The binder covered a patch of bacterial 7,8-dihydroneopterin aldolase made of a short helix bearing glutamates and a leucine, the neighboring strands, and a proline-rich loop with a glutamate of its own.

The target sequence was: MDKILLNNMCFYGYHGVLPEETKLGQKFFIDMEIFLDLEAAGRTDDIAKSISYAEVFEIVKEVTQGEPYQLIEALAHGIAKRVLSTYNSIDSVLVRVKKPEAPVPGSYDYFGVEIVRRQNG

The starting design, a helical minibinder of 65 residues, was: SEERDELALFWLRRQAAEYGYDGMTPDELKAELGRIPPEADPRLHEIYELLKEAEERRARRAAQQ

Here is the predicted structure of the unmutated complex.
């Protein structure tokens, strides 16, 4: 199935289980894949037959910068549900929340979660 | 808990290291902040306050053992 990509969107958020994380905040990086049929948009060059990634970016920003969650699973779920409820044409979304500053000693690029949610499935 | 306090200290020191203050004690950081008003760098001042609070929690726990 075709997809729209929004990769490595960076927002400051207050999510975390440590009170210090909720108070100080940190950067979170969001990847999203929006699965929908893009054939009509591609054949007709009609923006109305696709989805505005600029509007989706603002939704992701609003959720990520909004209510703090303890779990990045909950953040990812909240983002997915908000996007799905906004656009009935979406089949499914993949949301990856990346947390490079996880409170775990060691060397790594990031820890994170990746979820898939279907339209009213 | 002792583990959660140690993770908080670890995490906060990593945030301070972003500013080039890795290895600084709270007292050393306080001296640096004396030259920087809170309005000029609110995040750095908040890192200091949280470090101080976490260090005090660890000290209180050690004194009760």
């Amino acid at each position: 199935m075709d997809k729209i990509l929004l990769n490595n969107m960076c927002f400051y958020g207050y999510h975390g289980v440590l009170p210090e994380e909720t108070k100080l905040g940190q950067k979170f990086f969001i990847d999203m894949e929006i699965f929908l049929d893009l054939e009509a948009a591609g054949r007709t060059d009609d923006i109305a037959k696709s989805i505005s990634y600029a509007e989706v970016f603002e939704i992701v920003k609003e959720v990520t910068q909004g209510e703090p969650y303890q779990l990045i699973e909950a953040l990812a779920h909240g983002i997915a549900k908000r996007v799905l409820s906004t656009y009935n044409s979406i089949d499914s979304v993949l949301v990856r929340v990346k947390k490079p500053e996880a409170p775990v000693p060691g060397s790594y690029d990031y820890f994170g979660v990746e979820i898939v949610r279907r339209q009213n499935g | 808990s002792e583990e959660r306090d140690e993770l908080a200290l670890f995490w906060l020191r990593r945030q301070a290291a972003e500013y080039g203050y890795d290895g600084m004690t709270p007292d050393e950081l306080k001296a640096e902040l004396g030259r920087i008003p809170p309005e000029a760098d609110p995040r750095l001042h908040e890192i200091y306050e949280l470090l101080k609070e976490a260090e005090e929690r660890r000290a209180r726990r050690a004194a009760q053992q």

All structures, and the effect of every mutation, came from computation rather than measurement. Each variant was made from, and compared with, the best design so far, called the baseline.

The first variant was W11H+R14L+E46D. On binder helix 1, W11 had sat among target E20, E21, L24, Q26 and P103 and hydrogen-bonded to the E101 backbone, while R14 formed a salt bridge with E101. On helix 3, E46 had touched target L24. Against the baseline, the variant ranked far lower for predicted binding and could not be placed reliably. Losing the large ring or the charge pair may have been responsible.

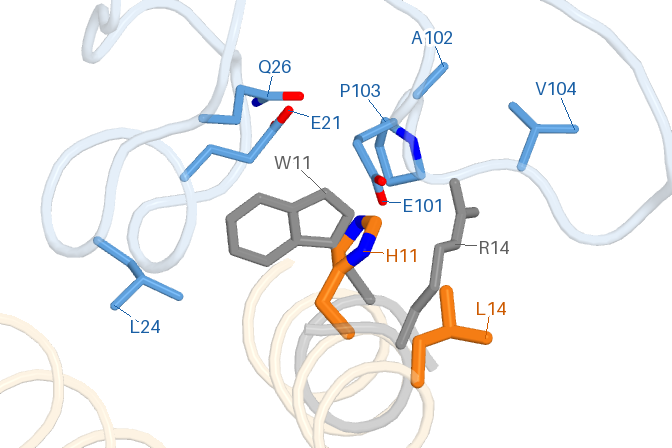
W11H+R14L overlaid on the earlier pose near target L24, E101 and P103, with old side chains gray, new ones orange and target residues blue. In every panel, a dashed line is a polar contact in that particular model; the discussion ignores those that don't recur across predictions.

L50I altered a helix 3 leucine that lay against target K23 and L24. The complex was predicted to be less stable, and its arrangement was uncertain. Isoleucine branches closer to the backbone, so shape probably mattered as well as hydrophobicity.

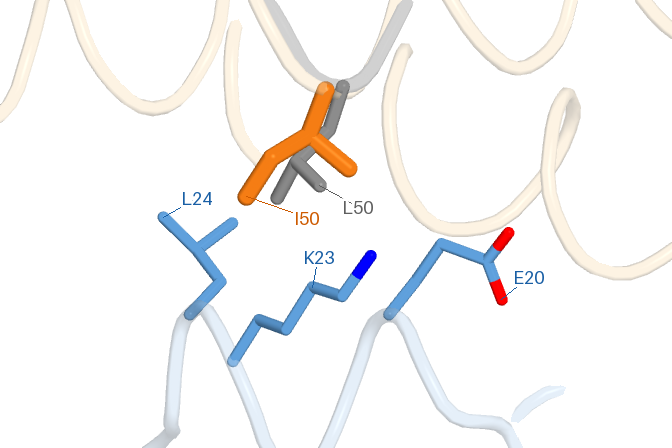
L50I beside target E20, K23 and L24.

In L12Y+I47K+R57K, the original L12 had touched target E20, I47 had rested on target L24, and R57 had paired with E20. The predicted effect on binding was strongly detrimental, leaving no dependable pose. Placing a charged lysine against leucine was one plausible cost.

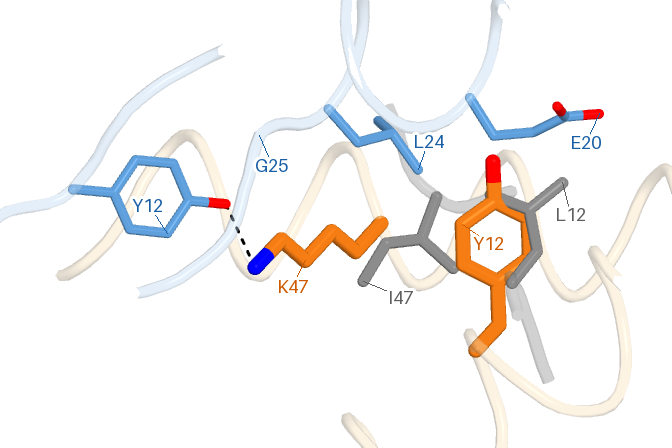
I47K+L12Y near target Y12, E20 and L24.

R43M replaced a helix 3 arginine that hydrogen-bonded to target Y12 and the L24 backbone. Swapped into the baseline, it left predicted binding about the same and was not kept. Methionine retained only the packing against L24, suggesting that those hydrogen bonds contributed little overall.

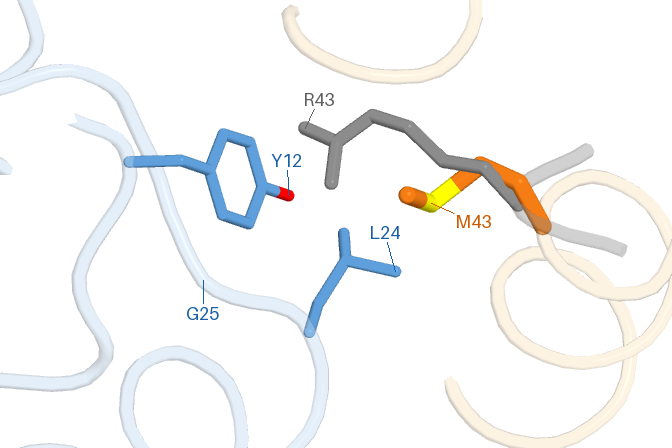
R43M with target Y12, L24 and G25.

W11H+R14Y+R57N changed the central tryptophan and the arginines paired with target E101 and E20. Engagement was predicted to be severely impaired, and no clear binding mode emerged. Removing two positive charges from opposite an acidic surface may have compounded the smaller ring.

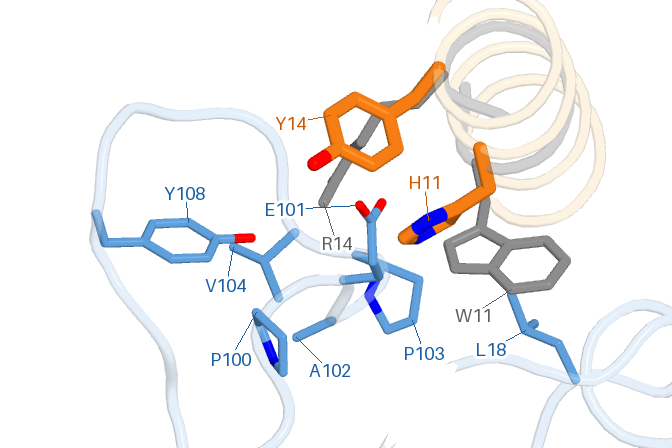
W11H+R14Y overlaid on the earlier pose near target E101, P103 and Y108.

W11Y+L12F+R14F put new aromatics at helix 1 positions that had contacted target E20, L24 and E101. It ranked far below the baseline for predicted binding, without a trustworthy pose. Ring packing probably could not replace the charge and hydrogen bonds of binder R14, though no single mutation was isolated.

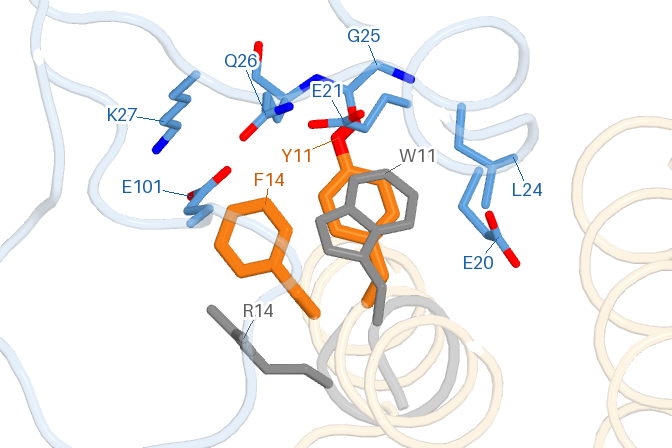
W11Y+R14F near target E20, L24, Q26 and E101.

E18H changed a helix 1 glutamate that had no lasting target contact. With it, the complex was predicted to be more stable, and it became the baseline. H18 hydrogen-bonded to target E101, and binder R14 gained a bond to that residue's backbone. Replacing a negative charge near E101 with a hydrogen-bond donor probably also relieved repulsion.

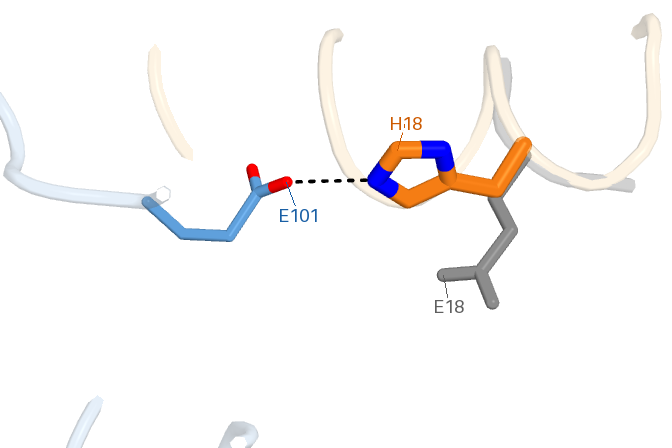
E18H beside target E101.

In Q15R+G34A+E46R, binder Q15 had hydrogen-bonded to target E101 and, like E46, touched target L24; G34 on helix 2 had no regular partner. The predicted effect was roughly neutral, so the baseline stayed. R15 bonded to target Y12 and the G25 backbone and lay against L24, Q26 and E101. Contacts lost by binder R4, L7 and R43 may have offset this.

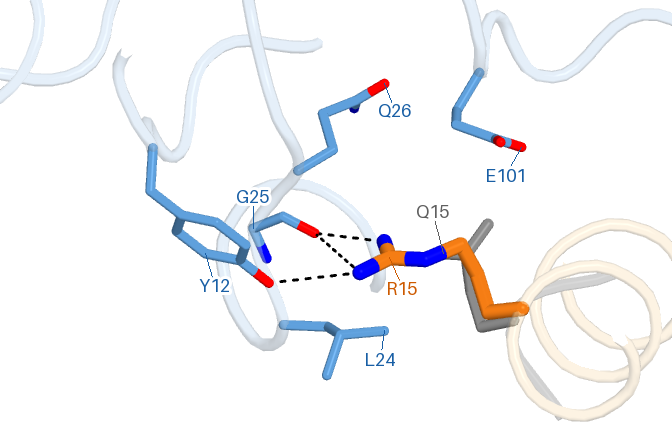
Q15R among target Y12, L24, G25, Q26 and E101.

Q15R was then made alone, replacing the same glutamine between target L24 and E101. It sharply impaired predicted binding. R15 still bonded to Y12 and G25 and touched L24, but no longer contacted E101. That loss may have mattered, and the arginine's fit apparently depended on the surrounding sequence.

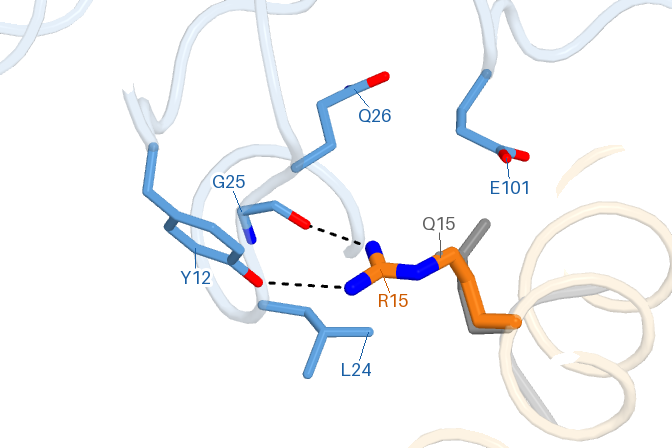
Q15R with target Y12, G25 and E101.

R4E+L7A+W11F changed helix 1, where R4 had contacted target V17 and L18, L7 had touched target P105, and W11 had filled the center. Engagement was predicted to be roughly preserved, and the baseline stood. F11 kept the tryptophan's packing partners without its hydrogen bond, and binder R14 traded its salt bridge for a bond to the target P100 backbone. A hydrophobic ring seemed to supply much of what position 11 needed.

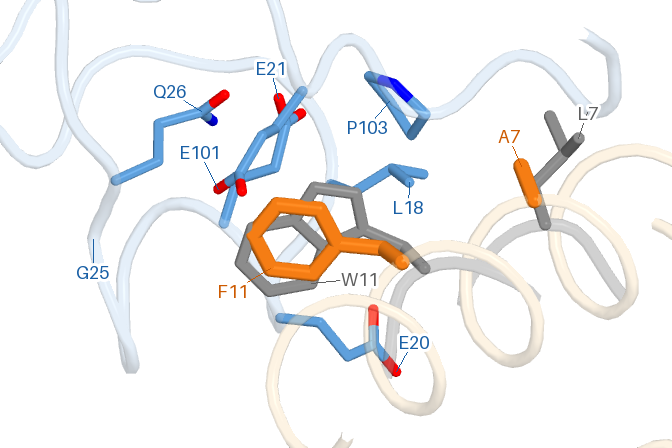
W11F+L7A near target L18, E20, Q26 and P103.

F10I replaced a helix 1 ring lying on target V104 and P105. Benchmarked against the baseline, it ranked lower for predicted binding. I10 reached only P105, and binder R14 lost its salt bridge and backbone bond with target E101. The broader phenylalanine may have helped seat the helix against the loop.

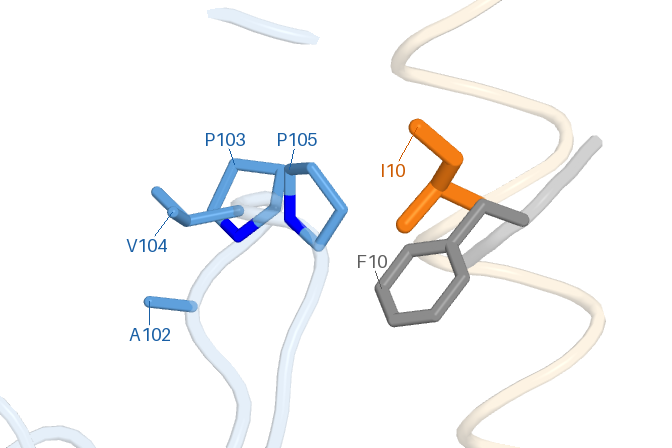
F10I beside target P103, V104 and P105.

In A8V+W11H+L50H, all three original residues had touched target E20, with L50 also reaching target K23. The complex was predicted to be much less stable, with no reliable geometry. Crowding at position 8 or polar histidines at two packing sites could have been the cause.

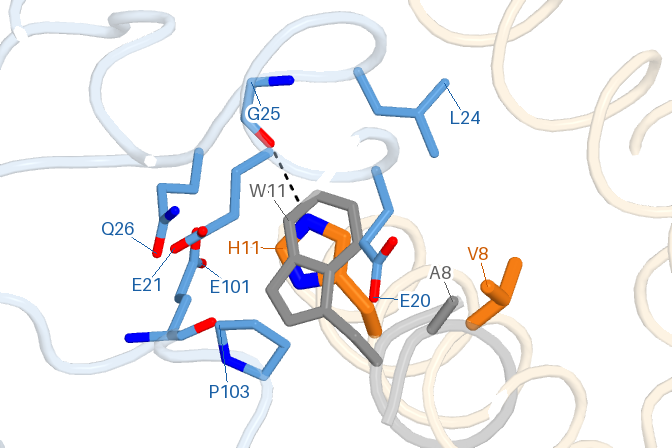
W11H+A8V near target E20, E21, L24 and P103.

Q15R+P26A+E46R again changed the glutamine and glutamate touching target L24, now with a helix 2 proline that lacked a steady contact. The predicted effect was favorable, and all three joined the baseline. R15 bonded to target Y12 and G25 and packed against L24, Q26 and E101; R46 stayed on L24, and binder R14 reached target Y108. R15 had packed this broadly only alongside R46, suggesting cooperation. The contacts did not clearly explain why the version with P26A outdid that with G34A.

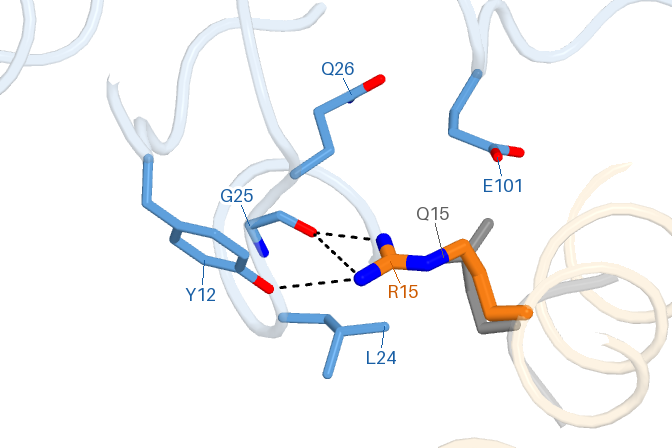
Q15R near target Y12, L24, Q26 and E101.

In L7I+E53D+R57Q, binder L7 had grazed target L18, P103 and P105, E53 had brushed target K23, and R57 had paired with target E20. The swap weakened predicted binding. I7 settled against L18, but D53 and Q57 made no lasting contacts, leaving the lost salt bridge a likely contributor.

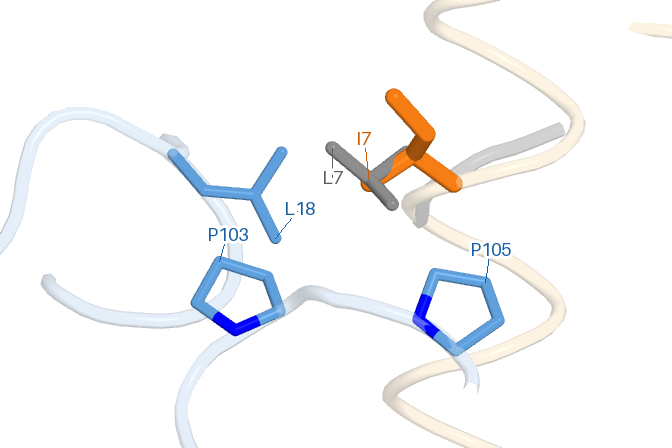
L7I with target L18, P103 and P105.

R4F+W11G+L50E altered the arginine on target L18, the central tryptophan, and the leucine on target K23 and L24. Engagement was expected to be greatly impaired, and the binder's placement was unresolved. Glycine presumably left a cavity, while glutamate brought charge to a packing site.

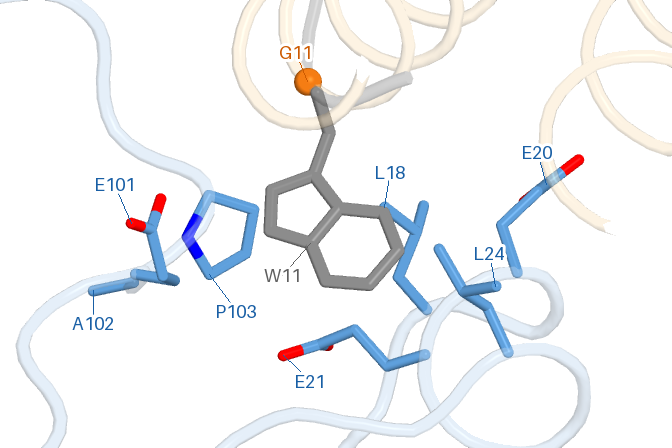
W11G overlaid on the earlier pose near target E20, L24 and P103.

W11M+R14Y+R43E replaced two residues bonded to target E101 and the arginine bonded to target Y12. It ranked far below the baseline for predicted binding and gave no credible pose. Losing the tryptophan ring while making the binder more negative probably suited this acidic patch poorly.

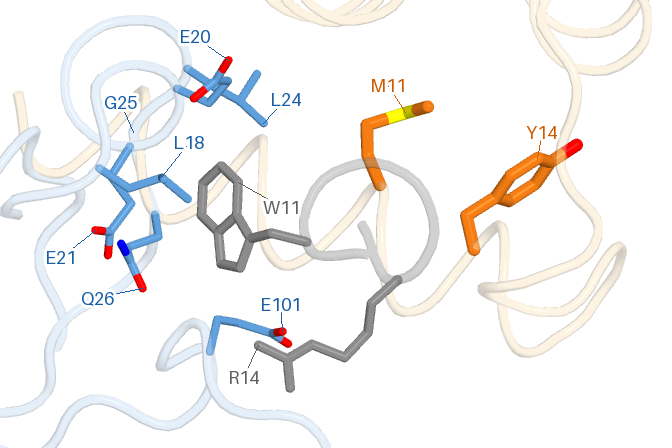
W11M+R14Y overlaid on the earlier pose near target E21, Q26 and E101.

M24G+G34A+D41N changed two binder loop residues and a helix 2 glycine, none in steady contact with the target. The complex was predicted to be more stable, and the variant became the baseline. The new residues made no steady contacts either, so the interface did not explain the gain. Alanine favors helices, and glycine and asparagine suit turns, so the binder's own fold may have benefited.

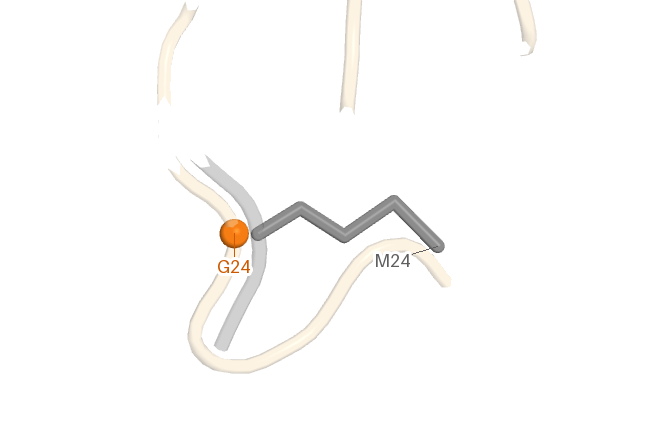
M24G, with no target residue near enough to be drawn.

In L12I+R15Q+A54R, binder L12 had rested on target E20, A54 had only skimmed it, and R15 had bonded to target Y12 and G25. The predicted effect was about neutral, and the variant was set aside. R54 formed a salt bridge with E20 and Q15 bonded to target E101, perhaps balancing the lost R15 bonds and the retreat of I12 from E20.

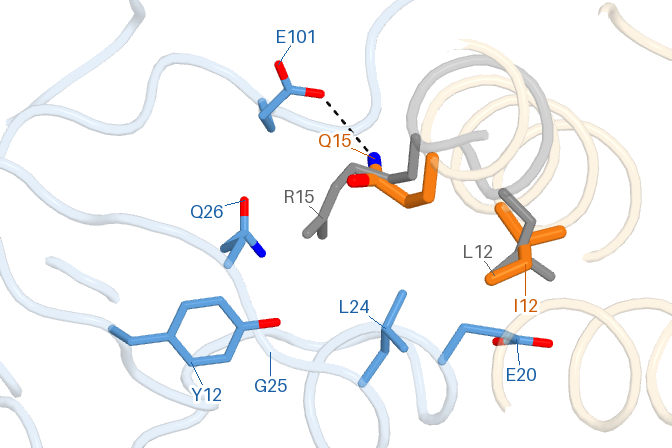
R15Q+L12I near target Y12, E20, L24 and E101.

A8Q+R14V+A54L enlarged two alanines beside target E20 and replaced the arginine bonded to target E101, A102, V104 and Y108. Introduced into the baseline, it greatly impaired predicted binding and left the pose undetermined. Valine's side chain could make none of those bonds, though crowding near E20 may also have contributed.

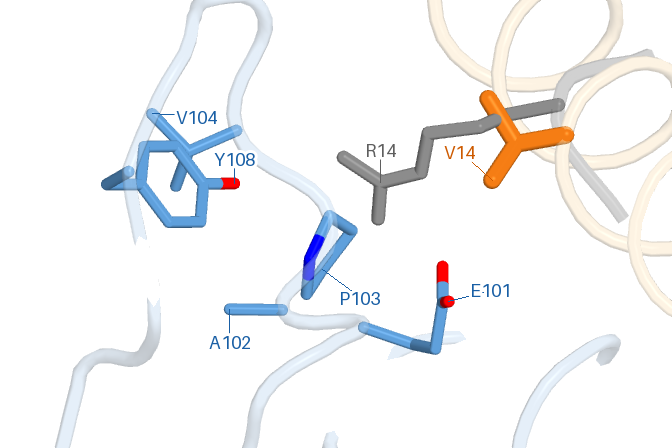
R14V near target E101, A102, V104 and Y108.

The best design overall carried Q15R+E18H+M24G+P26A+G34A+D41N+E46R. It ranked far above the start for predicted binding, with a confidently modelled interface.

Its sequence was: SEERDELALFWLRRRAAHYGYDGGTADELKAELARIPPEANPRLHRIYELLKEAEERRARRAAQQ

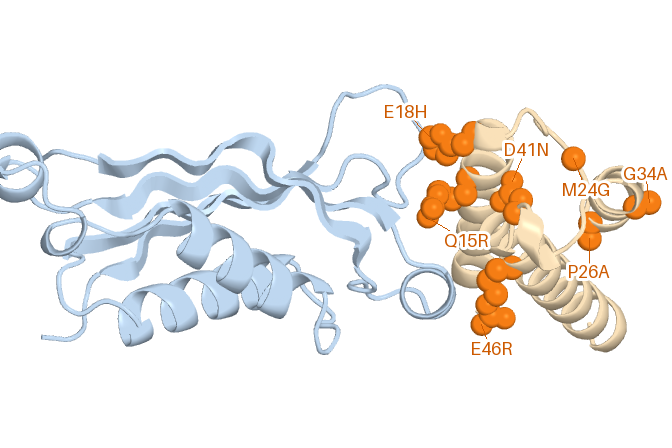
The whole final complex, with the target pale blue, the binder pale orange and the side chains that differ from the start as orange spheres.

For this target, the predictions favored a large hydrophobic ring at binder position 11, between the target's helix and loop, and phenylalanine at 10 against target V104 and P105. Around target E101 they favored hydrogen-bond donors: arginine at 14 and histidine rather than glutamate at 18. Arginine at 15 was acceptable only in variants that also had arginine at 46. On helix 3, the preferred design kept I47 and L50 against target L24 and R57 opposite target E20, while position 43 tolerated methionine.

The predictions argued against Q15R alone and against isoleucine at 10 or 50. Every variant that replaced R14, or gave position 11 anything but tryptophan or phenylalanine, fared far worse, although those mutations always came with others. Overall, they favored a binder with an aromatic center, aliphatic packing on target L24, and positive or hydrogen-bonding side chains facing the target's glutamates.